# Mutating a nanobody against a VapC-like toxin

The target is a VapC-like toxin from Pontimonas. The site is largely helical, with adjoining loops, and mixes charged and nonpolar side chains.

Target sequence: MRIVVEASVVVEAWINDSPLASQCRDILSSSECCVPDLVFSEVGHVFRTQERLRGVDLTHQFESFTSSPWSEYHVSEYASIAWPLRHDITFYDACYVGLALALEIPLVTLDRKLAGVATRYCEIVIPGE

Starting nanobody: QVQLQESGGGSVQAGGSLKLSCAASGRLSDDYAMGWFRQAPGQDREFVATISWDGDTDYADSVKGRFTISRDNAKNTGYLQMNSLKPEDTAVYYCAAGLFGFSSYEYYYEYWGQGTQVTVSS

Here is the predicted structure of the unmutated complex.
Amino acid sequence: MRIVVEASVVVEAWINDSPLASQCRDILSSSECCVPDLVFSEVGHVFRTQERLRGVDLTHQFESFTSSPWSEYHVSEYASIAWPLRHDITFYDACYVGLALALEIPLVTLDRKLAGVATRYCEIVIPGE
Amino acid sequence: QVQLQESGGGSVQAGGSLKLSCAASGRLSDDYAMGWFRQAPGQDREFVATISWDGDTDYADSVKGRFTISRDNAKNTGYLQMNSLKPEDTAVYYCAAGLFGFSSYEYYYEYWGQGTQVTVSS
Repeated sequence: MRIVVEASVVVEAWINDSPLASQCRDILSSSECCVPDLVFSEVGHVFRTQERLRGVDLTHQFESFTSSPWSEYHVSEYASIAWPLRHDITFYDACYVGLALALEIPLVTLDRKLAGVATRYCEIVIPGE
Repeated sequence: QVQLQESGGGSVQAGGSLKLSCAASGRLSDDYAMGWFRQAPGQDREFVATISWDGDTDYADSVKGRFTISRDNAKNTGYLQMNSLKPEDTAVYYCAAGLFGFSSYEYYYEYWGQGTQVTVSS
């Protein structure tokens, strides 16, 4: 099964140790995970923030994340699908929703704001629901 | 380095109103969103509202129609107008800001205030 993975699912799966994090890891391990290439910058920024807030070193988590088998897509490859969304959602969110639309596959996210808006465009999966 | 300071908390009767403020002590990047979360005793922290730098808003279903988030970028300050308050709104309210913070996901917010108590009596 192929899915588009939004950054919140990666963050939860890699840096938390909870039932929700375990559910995120299960979905990721059982699927071909498609991502816009901006996901690496977003997750890197969040991990850096969480290092400061938690007082921990997340180097191993980030190395594990970047070495995982992601199917990466450039925004330019599906821009004609993502760009029209820019007035309904942020363009960062449009990169995920647009990819899910272009590939005709579900978007997986923990962001309920994004999920609520995106359901009109693509199938949504919210781990733990 | 940014520090956030909430103010405007207090006690009010059910049906009343309060306005919370969140002042940022340093300059936030133009792309930073602001948000409000709350935590009642014995409960997990929950999302309340968020506002993008350019003014787009989103709300938790439990507060939609009663709460209004706003921001004044020139003053580096965010606001939460809380109307028609219910005892269930009693919580510590936290202001937050983050580059990816136009979101309900708390781990996208990188700056947090210390919290201000809101108590709504029957």

Structures and outcomes alike come from computational prediction of the interface, not from measurement. Numbering is sequential along each chain, with no antibody scheme. Every mutation is made in the binder, on the best design so far, called the parent sequence.

## Round 1: Y107K

Binder Y107, in CDR3, rests against target Q50. Does Y107K disrupt association with the target?

Prediction: Yes, severely, and no reliable complex emerges. A charged lysine probably suits this packing position poorly.

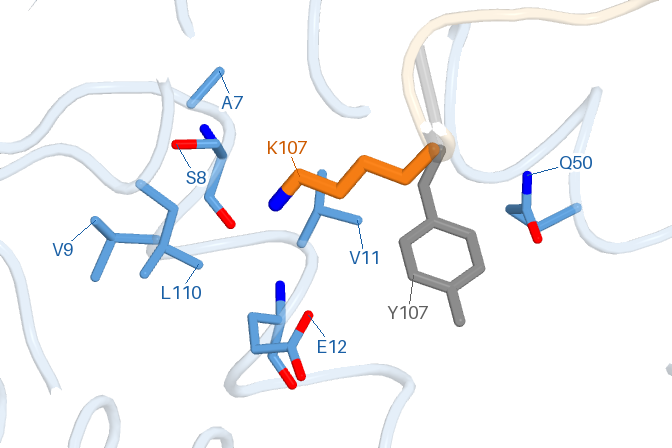
Y107K overlaid on the parent's pose near target V11, E12 and Q50, with the old side chain gray, the new one orange and target residues blue. Throughout, dashed lines are the polar contacts of just the one model drawn; the discussion ignores those that don't recur across predictions.

## Round 2: L99I and Y107L

Binder L99 grazes target H45, and binder Y107 meets target Q50. Do L99I and Y107L leave binding better or worse?

Prediction: Neither; binding looks about equal, so the parent sequence stays. Isoleucine packs against target H45, and leucine against V11 and Q50. Position 107 apparently can manage with nonpolar bulk in place of a ring.

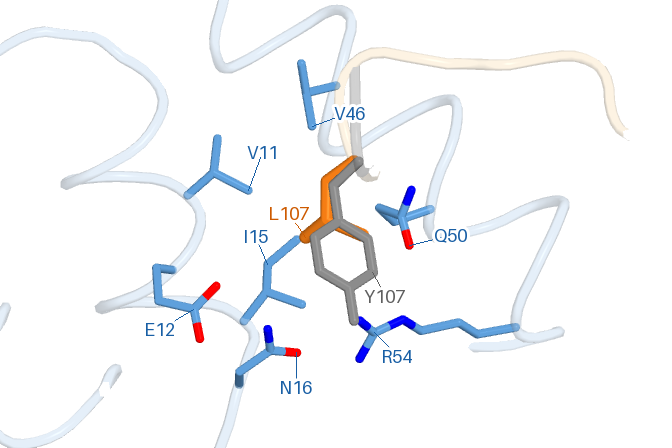
Y107L beside target V11, N16 and Q50.

## Round 3: F100W

Binder F100 lies against target E42 and H45. Is F100W an improvement in binding?

Prediction: No, a regression. Tryptophan keeps both partners, hydrogen bonds to E42 and reaches target Y92, so the contacts do not explain the loss.

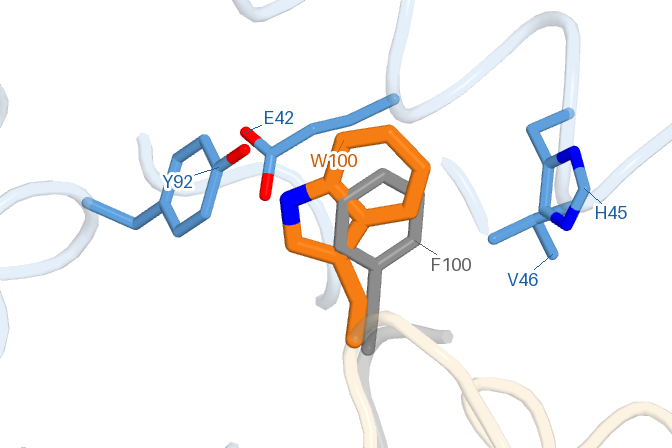
F100W among target E42, H45, V46 and Y92.

## Round 4: Y108V

Binder Y108 hydrogen bonds to target E6 and the S8 backbone, and packs against A7, S8 and V46. Claim: the Y108V variant binds better than the parent sequence. Agree or disagree?

Prediction: Disagree; it is expected to bind worse. Valine retains only the V46 contact and seems too short to reach the others.

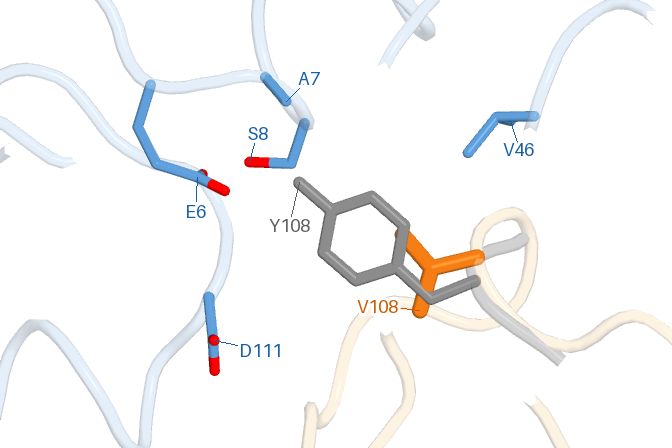
Y108V with target E6, A7, S8 and V46.

## Round 5: Y105A and Y107E

Binder Y105 nestles against target S8, V11 and L110 and hydrogen bonds to S8 and E12, while binder Y107 touches target Q50. If we swap in Y105A and Y107E, does the binder hold on any differently?

Prediction: Yes, it loses much of its modelled hold, and its placement becomes uncertain. Removing both rings probably strips away packing, though neither mutation is tested alone.

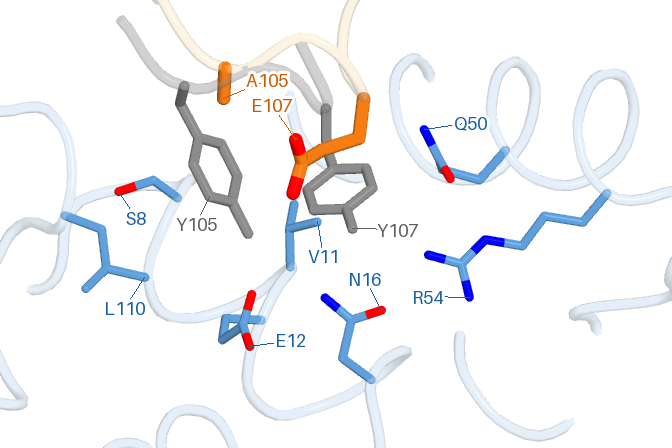
Y105A and Y107E near target S8, V11, E12 and Q50.

## Round 6: S103I and S104A

Binder S103 hydrogen bonds to target D111, and binder S104 to the backbone of target R112. Do S103I and S104A disrupt association?

Prediction: Yes, greatly, leaving no dependable binding mode. Neither new side chain can hydrogen bond, a plausible cause, although isoleucine's bulk may also matter.

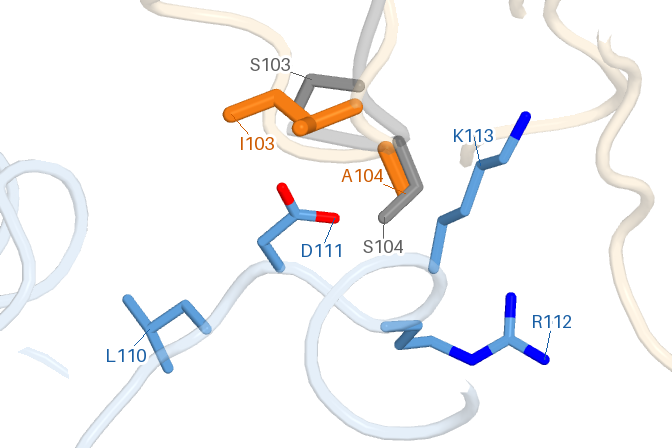
S103I and S104A beside target D111, R112 and K113.

## Round 7: Y108H

Binder Y108 spans target E6, A7, S8 and V46. Does Y108H represent an improvement in binding?

Prediction: No, a large regression, with no trustworthy docked structure. Histidine is shorter and more polar than tyrosine, which suggests that a ring alone is not enough here.

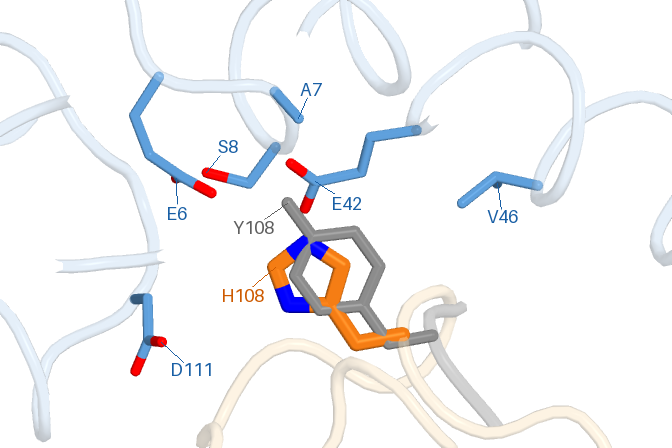
Y108H among target E6, S8, E42 and V46.

## Round 8: Y105F and Y108H

Binder Y105 hydrogen bonds to target S8 and E12, and binder Y108 to target E6 and S8. Claim: Y105F with Y108H makes a better binder. Agree or disagree?

Prediction: Disagree; computed binding is far worse and the arrangement is unresolved. Y108H does this by itself, so the cost of losing the hydroxyl at 105 remains unknown.

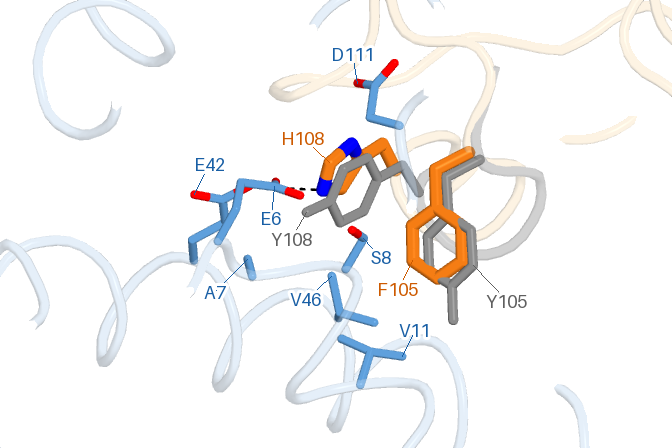
Y105F and Y108H near target E6, S8, V11 and V46.

## Round 9: F102S and Y108M

Binder F102 leans on target T90 and K113, while binder Y108 contacts target E6, A7, S8 and V46. With F102S and Y108M swapped in, does the hold change?

Prediction: Not really, and the parent sequence is kept. Serine touches and hydrogen bonds to K113, methionine packs against A7 and S8, and binder D56 gains a salt bridge to K113. Methionine's reach may partly replace tyrosine's, or the gains at K113 may offset a loss.

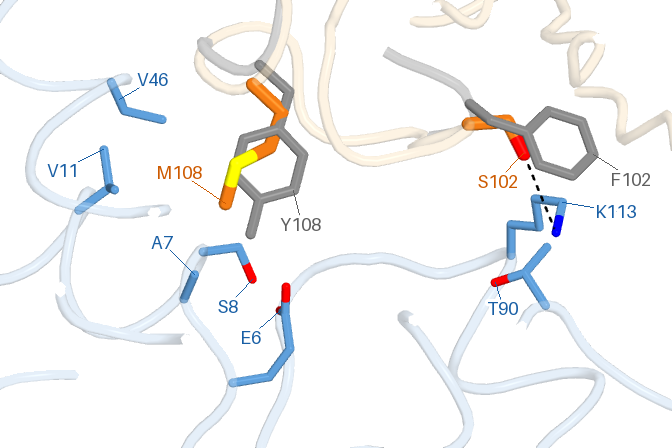
F102S and Y108M with target A7, S8, T90 and K113.

## Round 10: E110R

Binder E110 hydrogen bonds to target H45, touches T49 and forms a salt bridge with R52. Does E110R disrupt association?

Prediction: Yes, sharply, and the binder cannot be placed with confidence. Reversing the charge probably turns attraction to R52 into repulsion.

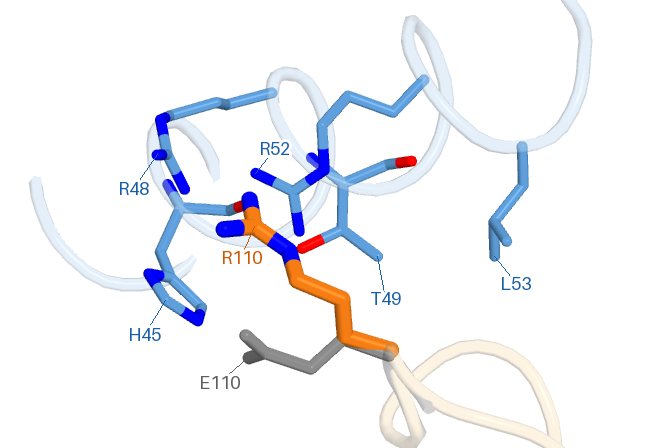
E110R overlaid on the parent's pose near target H45, T49 and R52.

## Round 11: D58Y

Binder D58, in CDR2, sits against target K113. Does D58Y leave binding better or worse than in the parent sequence?

Prediction: Better, and this variant becomes the parent sequence. Tyrosine packs against target R112 as well as K113, and hydrogen bonds to the R112 backbone. Its ring probably suits the long hydrocarbon stems of these basic residues.

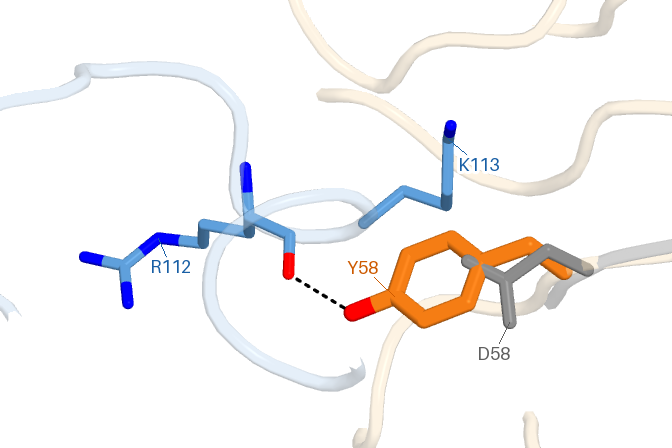
D58Y beside target R112 and K113.

## Round 12: Y58N

Binder Y58 now engages target R112 and K113. Is Y58N an improvement in binding?

Prediction: No, a steep regression. Asparagine touches only K113, and the backbone of binder F102 loses a hydrogen bond to that lysine, although binder E110 regains its salt bridge to target R52. The small amide seems to lack tyrosine's reach and surface.

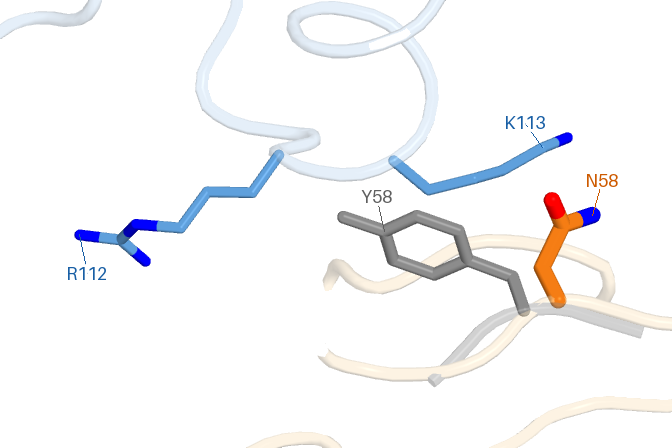
Y58N beside target R112 and K113.

## Round 13: Y58D and F102P

Binder Y58 contacts target R112 and K113; binder F102 contacts target T90 and K113, bonding to the latter through its own backbone. Claim: Y58D with F102P improves on the parent sequence. Agree or disagree?

Prediction: Disagree; modelled binding is worse. Both new residues touch only K113. Binder D56 gains a salt bridge to K113 and binder F100 reaches target V46, but apparently these do not compensate. Undoing D58Y could account for the decline, leaving proline's share unclear.

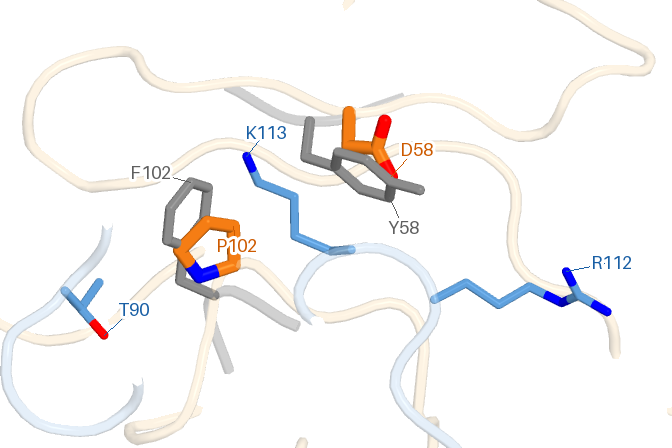
Y58D and F102P with target T90, R112 and K113.

## Round 14: Y58R and S104D

Binder Y58 lies along target R112 and K113, and binder S104 hydrogen bonds to target D111 and the R112 backbone. If we swap in Y58R and S104D, does the binder hold on differently?

Prediction: Yes, its computed hold is far weaker. The new arginine touches only K113, and binder F102 loses its backbone bond there. Aspartate packs against R112 and keeps that backbone bond, but sits near the negative D111. Either mutation could introduce charge repulsion.

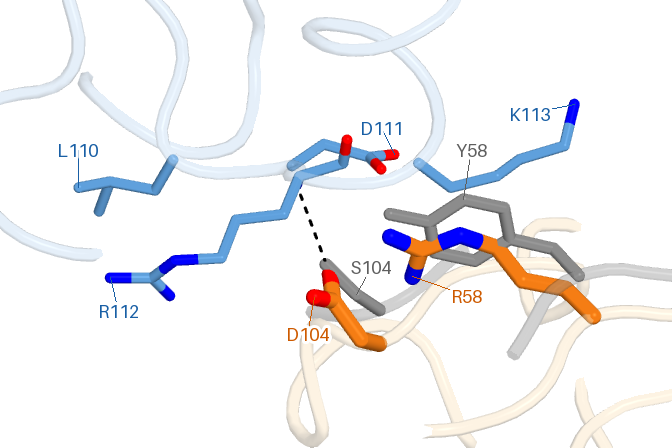
Y58R and S104D near target D111, R112 and K113.

## Round 15: F102D and S104D

Binder F102 meets target T90 and K113, and binder S104 bonds to target D111 and R112. Do F102D and S104D disrupt association?

Prediction: No, association is promoted, and both join Y58 in the parent sequence. Binder D102 and D56 form salt bridges with K113. Binder D104 forms one with R112 and hydrogen bonds to the R112 and K113 backbones. Elsewhere, binder F100 reaches target V46 and framework W112 reaches target L53, while Y58 lets go of R112.

Pairing acids with this basic patch probably outweighs the nearness of D104 to target D111. S104D also appears in round 14, so its partner mutation evidently matters, and neither aspartate can take sole credit.

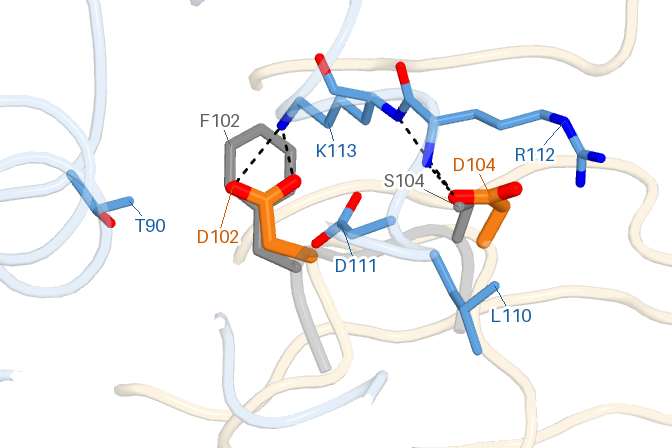
F102D and S104D with target T90, D111, R112 and K113.

## Round 16: Y108F and Y109R

Binder Y108 hydrogen bonds to target E6 and S8 and touches V46, while binder Y109 only brushes target T49, Q50 and L53. Do Y108F and Y109R leave binding better or worse?

Prediction: Far worse, with no convincing complex. The missing hydroxyl at 108, the new charge at 109, or both could be responsible.

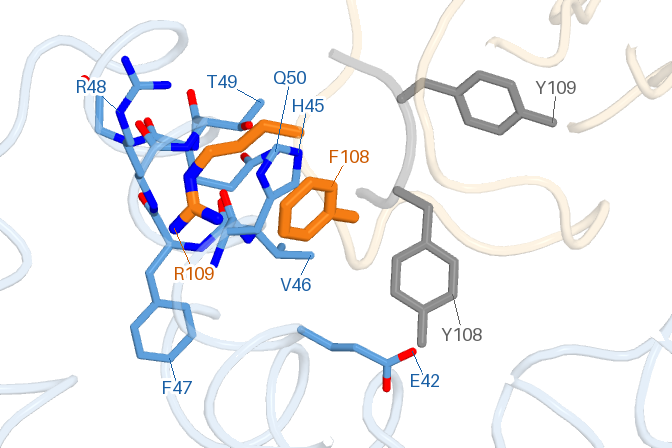
Y108F and Y109R overlaid on the parent's pose near target V46, T49 and Q50.

## Round 17: Y58F and Y105N

Binder Y58 rests on target K113, and binder Y105 engages target S8, V11, E12 and L110. Is Y58F with Y105N an improvement in binding?

Prediction: No, a major regression, and the binder's position is left in doubt. Y105N is the likelier cause because it removes a well-packed ring, but the pair is not separated.

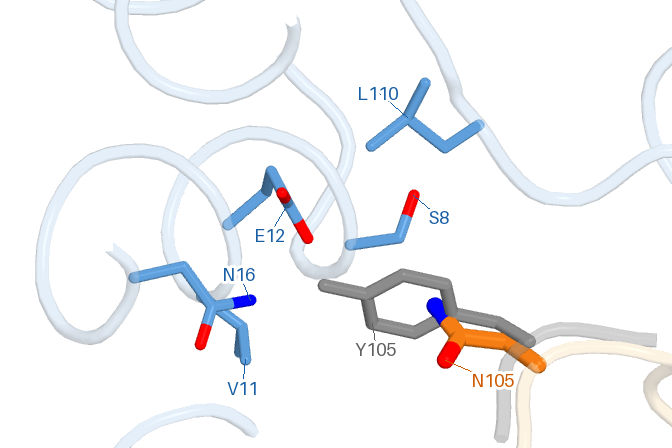
Y105N among target S8, V11, E12 and L110.

## What the target wants

The best design comes from round 15. It carries D58Y, F102D and S104D and is predicted to bind far better than the starting nanobody, with a confidently modelled interface.

Final sequence: QVQLQESGGGSVQAGGSLKLSCAASGRLSDDYAMGWFRQAPGQDREFVATISWDGDTYYADSVKGRFTISRDNAKNTGYLQMNSLKPEDTAVYYCAAGLFGDSDYEYYYEYWGQGTQVTVSS

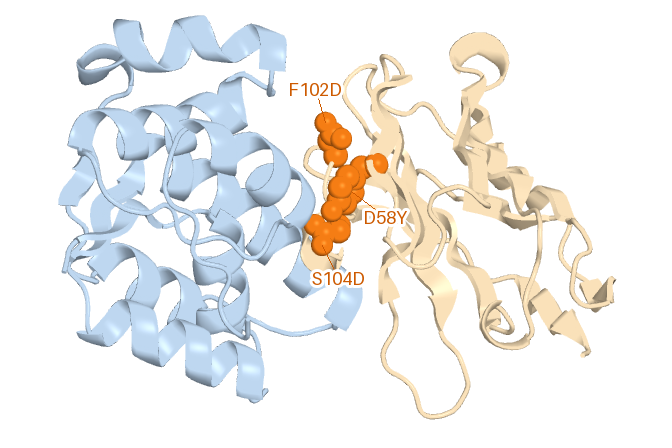
The final complex, with the target pale blue, the binder pale orange and the D58Y, F102D and S104D side chains as orange spheres.

The predictions favor an interface carried by CDR3 with support from CDR2. Around target R112 and K113, they favor aspartates at binder positions 102 and 104 together, alongside D56 and a tyrosine at 58. Binder S103 supplies a small hydrogen bonding partner for target D111.

Along the target's helices, they favor keeping binder Y105 and Y108, which combine packing with hydrogen bonds, along with phenylalanine at 100, an acid at 110 and an uncharged packing residue at 107. Leucine at 107 and methionine at 108 are tolerated, each with a partner mutation.

They disfavor asparagine at 58, tryptophan at 100, positive charge at 107 or 110, and valine or histidine at 108. Arginine at 58, nonpolar residues at 103 and 104, and replacements for Y105 also look unfavorable, though that evidence comes only from paired mutations.